Side-chain swaps in a minibinder for a Chitinophaga sigma-70 factor

The starting design is a 63-residue minibinder with two helices, set against RNA polymerase sigma-70 factor from Chitinophaga. The effects described here, structures and outcomes alike, are plausible predictions from a model and have not been measured.

Target: MKYSQLDSDALLLNVRSGNAAAFSELYGRFWEPFYLFVYRRLRNEDDAKDVVQNVFVNIWLRREQMMVNNAAEPYLYTMLRNEMLKGISRSIKDRSRQQEMETLLQPELEQLLTPMQKEIIFNHIDGLVNDLPDRMQQVYRLSHEEQLGVREIASRLELSEQTVRNHLNAALKKLRFGLKEALLLILLADLV

Starting design: MDEEDEEELDEEDLKELARKIRLARNILRNPNLSPEEKVNLVMEILEQIVNILLALYSRRKRR

Here is the predicted structure of the unmutated complex.
């Protein structure tokens, strides 16, 4: 079989089945695009090579657990992105390890968020929820605070299930945006 | 899910939250990354942080 003629979805299915020739084709097809994706972000050749190599190692070792539902390329780039983030953490951790040995008497390096920091964050989320449009707020609270399913919410509010899903998606989008904005501002303030 | 299970899940989520916040700070401090690269990478980590925070928040509100 000529694996070079398979689309990415079919190729990944053959890799999941343990086909080494399909894996070799996958490697050849995606190595360079993956390398460029990572290199543009890390600007370090050795780090980019390591990230891409780890992705392919993980694809092969965990091939039987792969979820291939006509979305092979988004799935592969999600794996690549996650492995890139791990690579950044390992590189920074090596430098930080040297600094940590000089500061071993400082106990907060592995600590969870303080109770006060948690309360500030949760109060901010409260504000974001309270600022949602009324219908979105109702749908969000019923779904996430009362754990009602979409059908139950639709029945209770006399809406279609699609309308409930639309409100839920819109509410989550607004909450995610507001929380990301606040977190980014906090992280940037720590730099200044 | 009982109260003890939720407390264990909260503890794991708080540990992961702390790790991701640390990662985001380390990216921002990395001199080898451009400001654009820093923002792009941190925004991806913020998605994960936000998911953890909303899960913690929802469990707290249910209690």
């Amino acid at each position: 079989m000529k694996y070079s003629q398979l689309d990415s979805d079919a190729l990944l299915l053959n890799v999941r089945s343990g086909n080494a020739a399909a894996f070799s084709e996958l490697y050849g097809r995606f190595w360079e695009p993956f390398y460029l994706f990572v290199y543009r972000r890390l600007r370090n050749e050795d780090d980019a090579k390591d990230v891409v190599q780890n992705v392919f190692v993980n694809i092969w070792l965990r091939r039987e657990q792969m979820m291939v539902n006509n979305a092979a390329e988004p799935y592969l780039y999600t794996m690549l992105r996650n492995e890139m983030l791990k690579g950044i953490s390992r590189s920074i951790k090596d430098r930080s390890r040297q600094q940590e040995m000089e500061t071993l008497l400082q106990p907060e390096l592995e600590q969870l968020l303080t109770p006060m920091q948690k309360e500030i964050i949760f109060n901010h989320i409260d504000g974001l929820v309270n600022d949602l449009p009324d219908r979105m707020q109702q749908v969000y609270r019923l779904s996430h605070e009362e754990q009602l399913g979409v059908r139950e919410i639709a029945s209770r509010l006399e809406l279609s299930e699609q309308t409930v899903r639309n409100h839920l998606n819109a509410a989550l989008k607004k909450l995610r945006f507001g929380l990301k904005e606040a977190l980014l501002l906090i992280l940037l303030a720590d730099l200044v | 899910m009982d109260e003890e299970d939720e407390e264990e899940l909260d503890e794991e989520d708080l540990k992961e939250l702390a790790r991701k916040i640390r990662l985001a700070r380390n990216i921002l401090r990395n001199p080898n990354l451009s400001p654009e690269e820093k923002v792009n990478l941190v925004m991806e980590i913020l998605e994960q942080i936000v998911n953890i925070l909303l899960a913690l928040y929802s469990r707290r509100k249910r209690r």

The binder's first helix touches target L113, K118 and L187. Its second runs along a largely hydrophobic surface that includes target F122, I125, L179 and L183. Swaps always name binder residues, and each mutant is made from, and compared with, the best design so far.

1. What happens with L14W, where the first-helix leucine rests against target K118? Predicted binding is stronger, and W14 is carried forward. The tryptophan keeps K118 and reaches target L113, I121 and F122. Its broad ring probably covers hydrophobic surface that leucine left open, although the binder shifts and gives up contacts with target R81, I88 and K180.

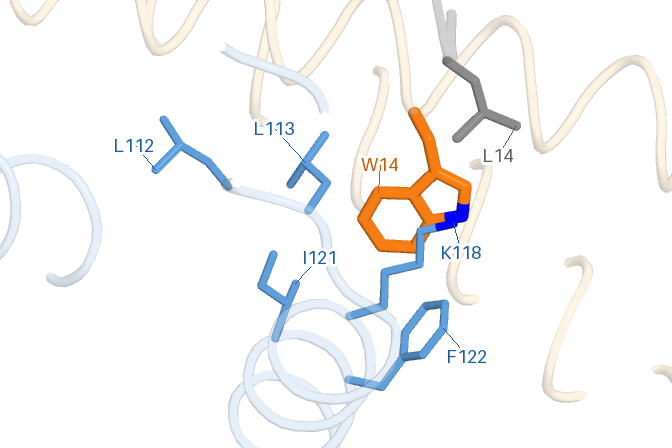
L14W is shown beside target L113, K118, I121 and F122, with the old side chain gray, the new one orange and the target's residues blue. Each close-up shows one of several predicted models, with close polar atoms joined by dashes; the discussion ignores those that don't recur across predictions.

2. How do L33Q, N51Q and Y57A fare together? Loop residue L33 has no steady partner. On the second helix, N51 hydrogen-bonds to target R176, while Y57 lies on target F122, I125 and V129 and hydrogen-bonds to D126. The mutant underperforms in silico. A57 retains only F122 and I125, and Q51 merely grazes R176, so either lost hydrogen bond could contribute.

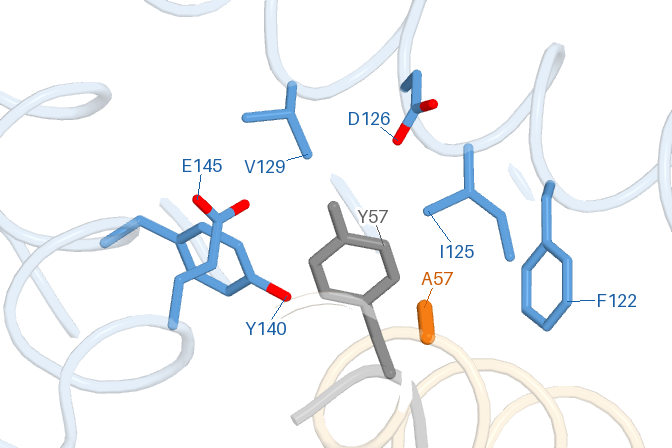
Y57A is shown with target F122, I125, D126 and V129.

3. What about P31K, L53F and Y57F, which replace a free loop proline, a leucine on target L183 and that same tyrosine? This mutant ranks lower. K31 finds no partner, and F53 adds target I121 and L179. F57 loses V129 and, lacking a hydroxyl, the bond to D126, which may outweigh the added packing.

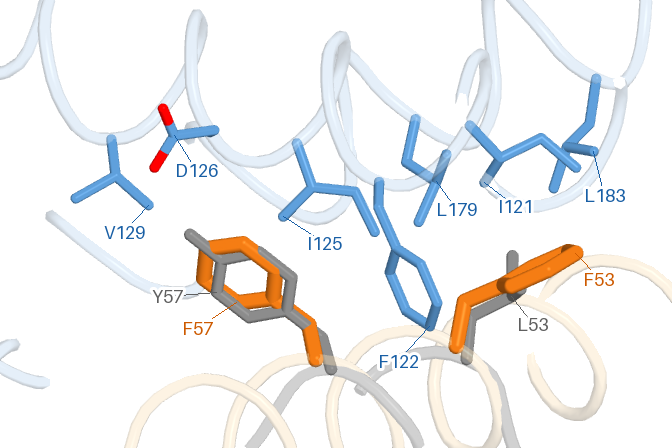
Y57F and L53F are shown with target I121, F122, D126 and L183.

4. What does R22N do, given that the first-helix arginine leans on target L109? Predicted binding is essentially unchanged. N22 has no steady contact, suggesting that the arginine's packing adds little.

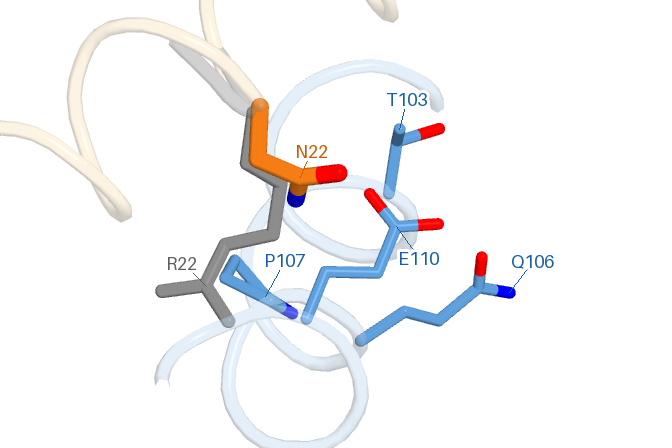
R22N is shown near target Q106, P107 and E110, with the old binder overlaid on the new pose.

5. How does R25K affect a design in which R25 forms a salt bridge with target D190? The two rank about level. Lysine keeps the charge but only brushes target L187 and D190, so this bridge seems dispensable.

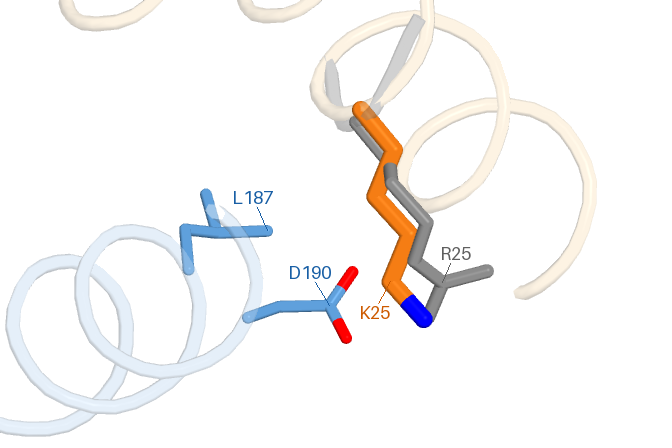
R25K is shown with target L187 and D190, with the old binder overlaid on the new pose.

6. And I27A, which trims a first-helix side chain touching target I92? The model finds the mutant about as likely to bind. Alanine loses the contact, which is probably peripheral.

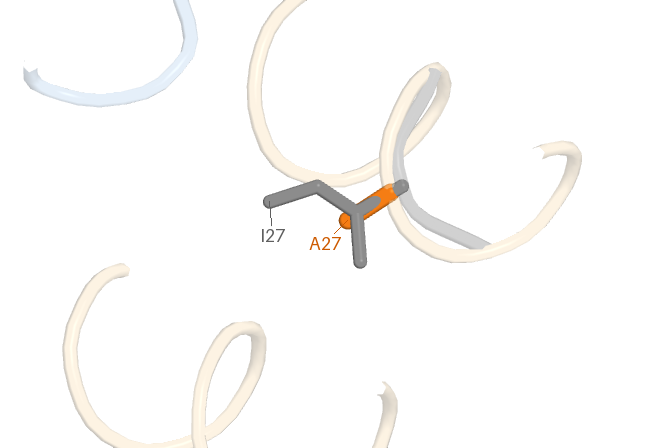
I27A is shown with the old binder overlaid on the new pose and no target residue close enough to draw.

7. What comes of R22N, R29K and E44M, where R22 touches target L109, R29 pairs with target D190 and E44 has no steady partner? The ranking hardly moves. N22 and M44 hold no contact, and K29 just grazes target L191. This bridge to D190 also appears to matter little.

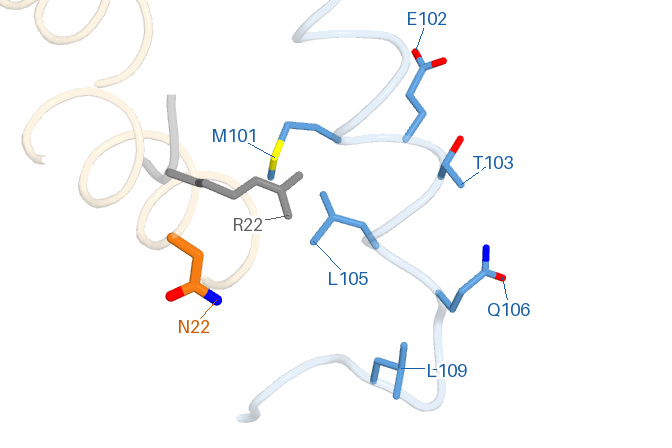
R22N is shown near target L105, Q106 and L109.

8. How do R19E, R29A and L54M compare, with R19 free, R29 paired with target D190 and L54 against target L179? They perform about the same in silico. E19 and A29 make no steady contact. M54 keeps L179 and adds target L175, perhaps because flexible methionine adapts to the leucine's space.

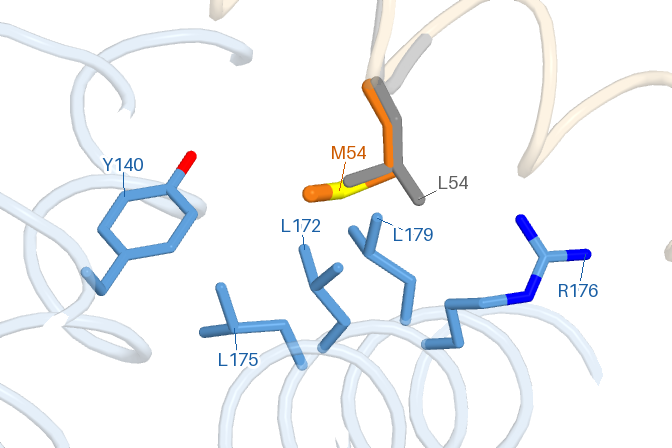
L54M is shown with target L175, R176 and L179, with the old binder overlaid on the new pose.

9. What follows from L23Q, at a first-helix leucine that only skims target I92? Predicted binding stays about where it was. The glutamine has no steady partner, and there was probably little packing to lose.

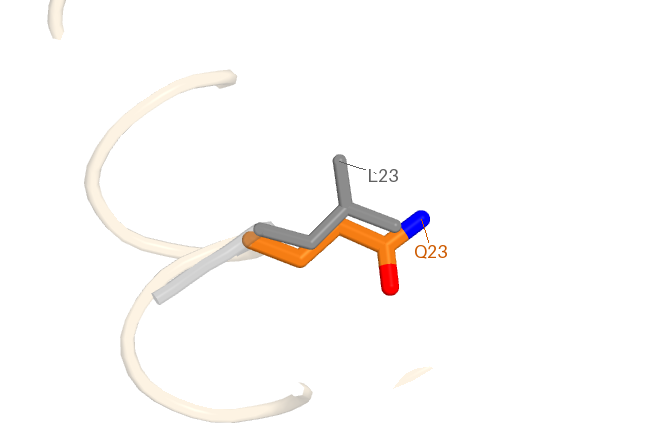
L23Q is shown with the old binder overlaid on the new pose and no target residue near enough to draw.

10. What about N26I, L33F and R62L, where N26 and L33 are free and R62, near the binder's end, lies on target E145 and Q147? The mutant ranks much the same. I26 meets target I92, F33 meets target R41 and M84, and L62 keeps only Q147. The gains may offset the loss, or all may be minor.

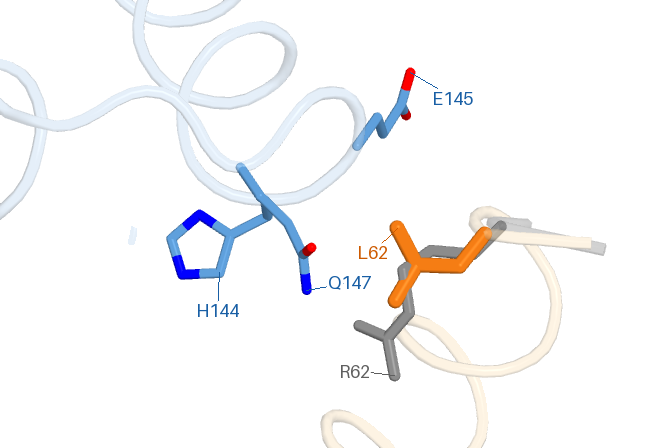
R62L is shown with target H144, E145 and Q147, with the old binder overlaid on the new pose.

11. How do R22N, N51T and R60Y fare? R22 touches target L109, N51 hydrogen-bonds to target R176, and R60 lies on target F122 while pairing with E119. The mutant outperforms in silico, and all three swaps are kept. N22 barely reaches L109, T51 preserves the hydrogen bond, and Y60 trades the salt bridge for ring packing on F122. Binder E47 gains a backbone hydrogen bond with R176. Since R22N alone was neutral, helix-compatible packing by the other two may be responsible, but neither is isolated.

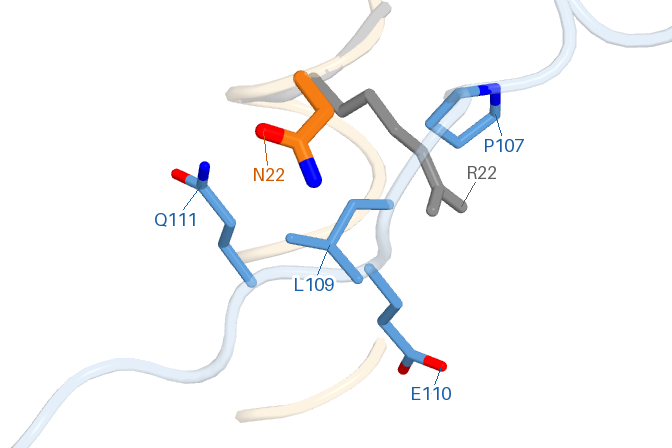
R22N is shown near target P107, L109 and E110, with the old binder overlaid on the new pose.

12. What results from A18R, L28F and V50F? A18 grazes target Q111, L28 touches target L61 and L191, and V50 sits against target R176, L179 and K180. The mutant is predicted to bind more weakly. R18 reaches target L113 and F28 spreads onto target L184, L187 and L188, but binder E47 and T51 lose their hydrogen bonds with R176. The bulky F50 may be disturbing that stretch.

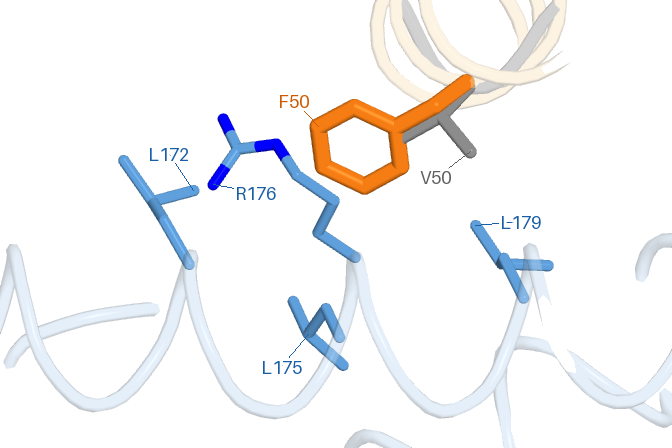
V50F is shown with target L175, R176 and L179, with the old binder overlaid on the new pose.

13. And V50L, L54F and Y60F, with V50 in that same spot, L54 on target L179 and Y60 on target F122? By the model, this mutant is less likely to bind. L50 and F60 keep their partners and F54 adds target L175 and R176, yet binder T51 loses its bond to R176 and I49 leaves target L183. Crowding is again a plausible cause.

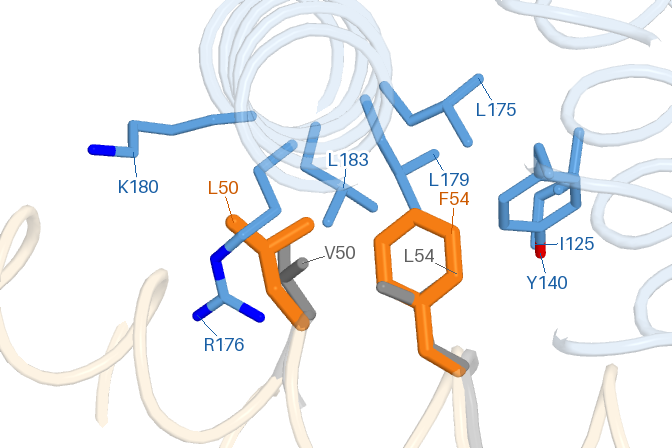
V50L and L54F are shown with target L175, R176, L179 and K180, with the old binder overlaid on the new pose.

14. What do L17F, I21M and R62Q bring? L17 and I21 only brush target L113 and L187 respectively, while R62 lies on target E145 and hydrogen-bonds to Q147. The mutant is predicted to bind more tightly and becomes the best design so far. F17 packs against target L109, L113 and I121, and M21 against target L109, L183 and L187. Q62 keeps the arginine's contacts and adds a hydrogen bond to the backbone of target H144. Fuller hydrophobic packing by the first helix is a likely reason, though the swaps share the credit.

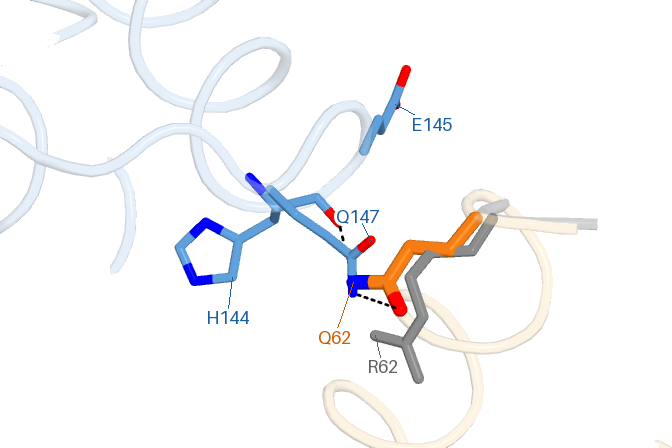
R62Q is shown with target H144, E145 and Q147, with the old binder overlaid on the new pose.

15. How do T51E, Y57N and K61D compare? T51 hydrogen-bonds to target R176, Y57 spans target F122 to V129, and K61 joins Y57 in engaging target D126. Predicted binding is weaker. E51 forms a salt bridge with R176, but N57 loses D126 and V129, and D61 puts a negative charge beside target E145. Repulsion and lost contacts probably outweigh the new bridge, and the first helix also slips off target L109.

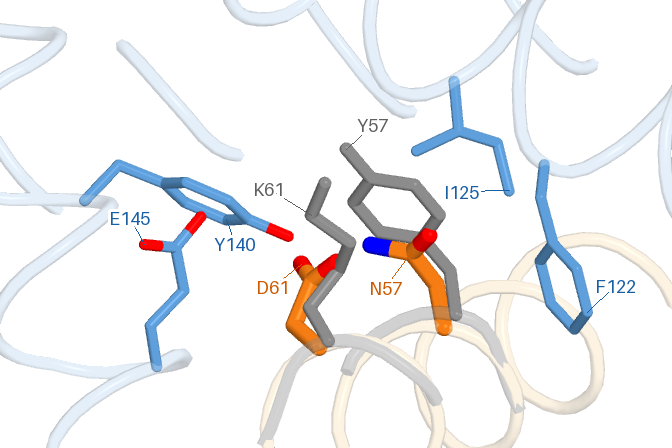
Y57N and K61D are shown with target F122, I125 and E145, with the old binder overlaid on the new pose.

16. What happens with E11I, V39Y and Y57I, where E11 pairs with target K118, V39 touches target A20 and W60, and Y57 hydrogen-bonds to target D126? The mutant ranks far lower. I11 and Y39 hold no steady contact, I57 keeps only target F122 and I125, and the first helix leaves target L109. Losing several anchors at once may explain the size of the drop.

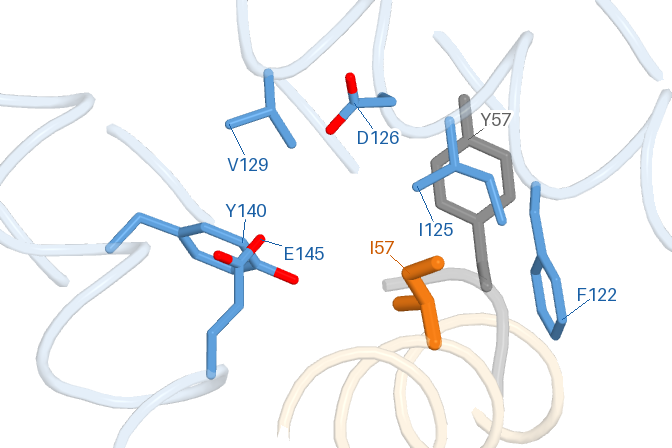
Y57I is shown with target F122, I125, D126 and V129.

17. What about F17L, L53V and L54F? F17 covers target L109, L113 and I121, L53 touches target I121, L179 and L183, and L54 rests on L179. The mutant underperforms by a wide margin in silico. L17 keeps only L113, V53 keeps only L179, and F54 moves to target L175. Binder M21 also loses L109 and L183, suggesting that the shared hydrophobic packing has loosened.

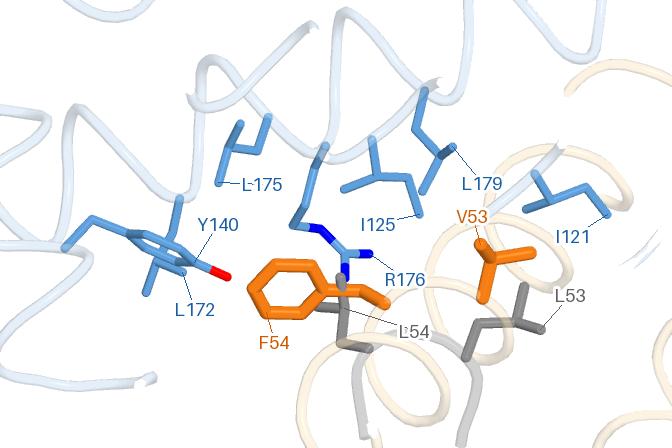
L54F and L53V are shown with target I121, L175 and L179.

The best design overall is mutant 14, which carries L14W, L17F, I21M, R22N, N51T, R60Y and R62Q. It ranks far higher than the start, and its predicted interface is confident.

Final design: MDEEDEEELDEEDWKEFARKMNLARNILRNPNLSPEEKVNLVMEILEQIVTILLALYSRYKQR

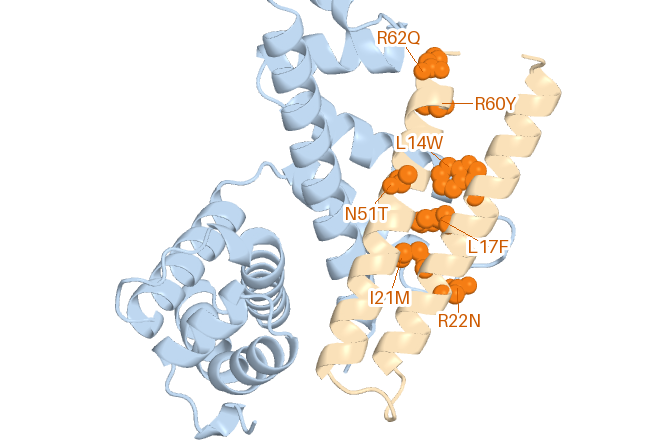
The final complex is shown with the target pale blue, the binder pale orange and the side chains that differ from the start as orange spheres.

So what does this target want from a binder? On the first helix, the predictions favor large hydrophobic side chains, W14, F17 and M21, over target L109, L113, I121, F122, L183 and L187. W14 is the only gain traced to a single swap.

On the second helix, they favor modest aliphatic residues against target L179 and L183: V50, L53, and leucine or methionine at 54. Target R176 suits a short hydrogen-bonding residue such as T51. Y57 offers both a ring for target F122 and I125 and a hydroxyl for D126, and every mutant replacing it ranks lower, though always alongside other swaps. Y60 adds packing on target F122, K61 pairs with D126, and Q62 hydrogen-bonds to target H144 and Q147.

The predictions argue against enlarging V50, phenylalanine at 54, shrinking F17 or L53, and a negative charge at 61, although each was tried only in combination. Salt bridges to target D190 and contacts with target I92 appear to count for little.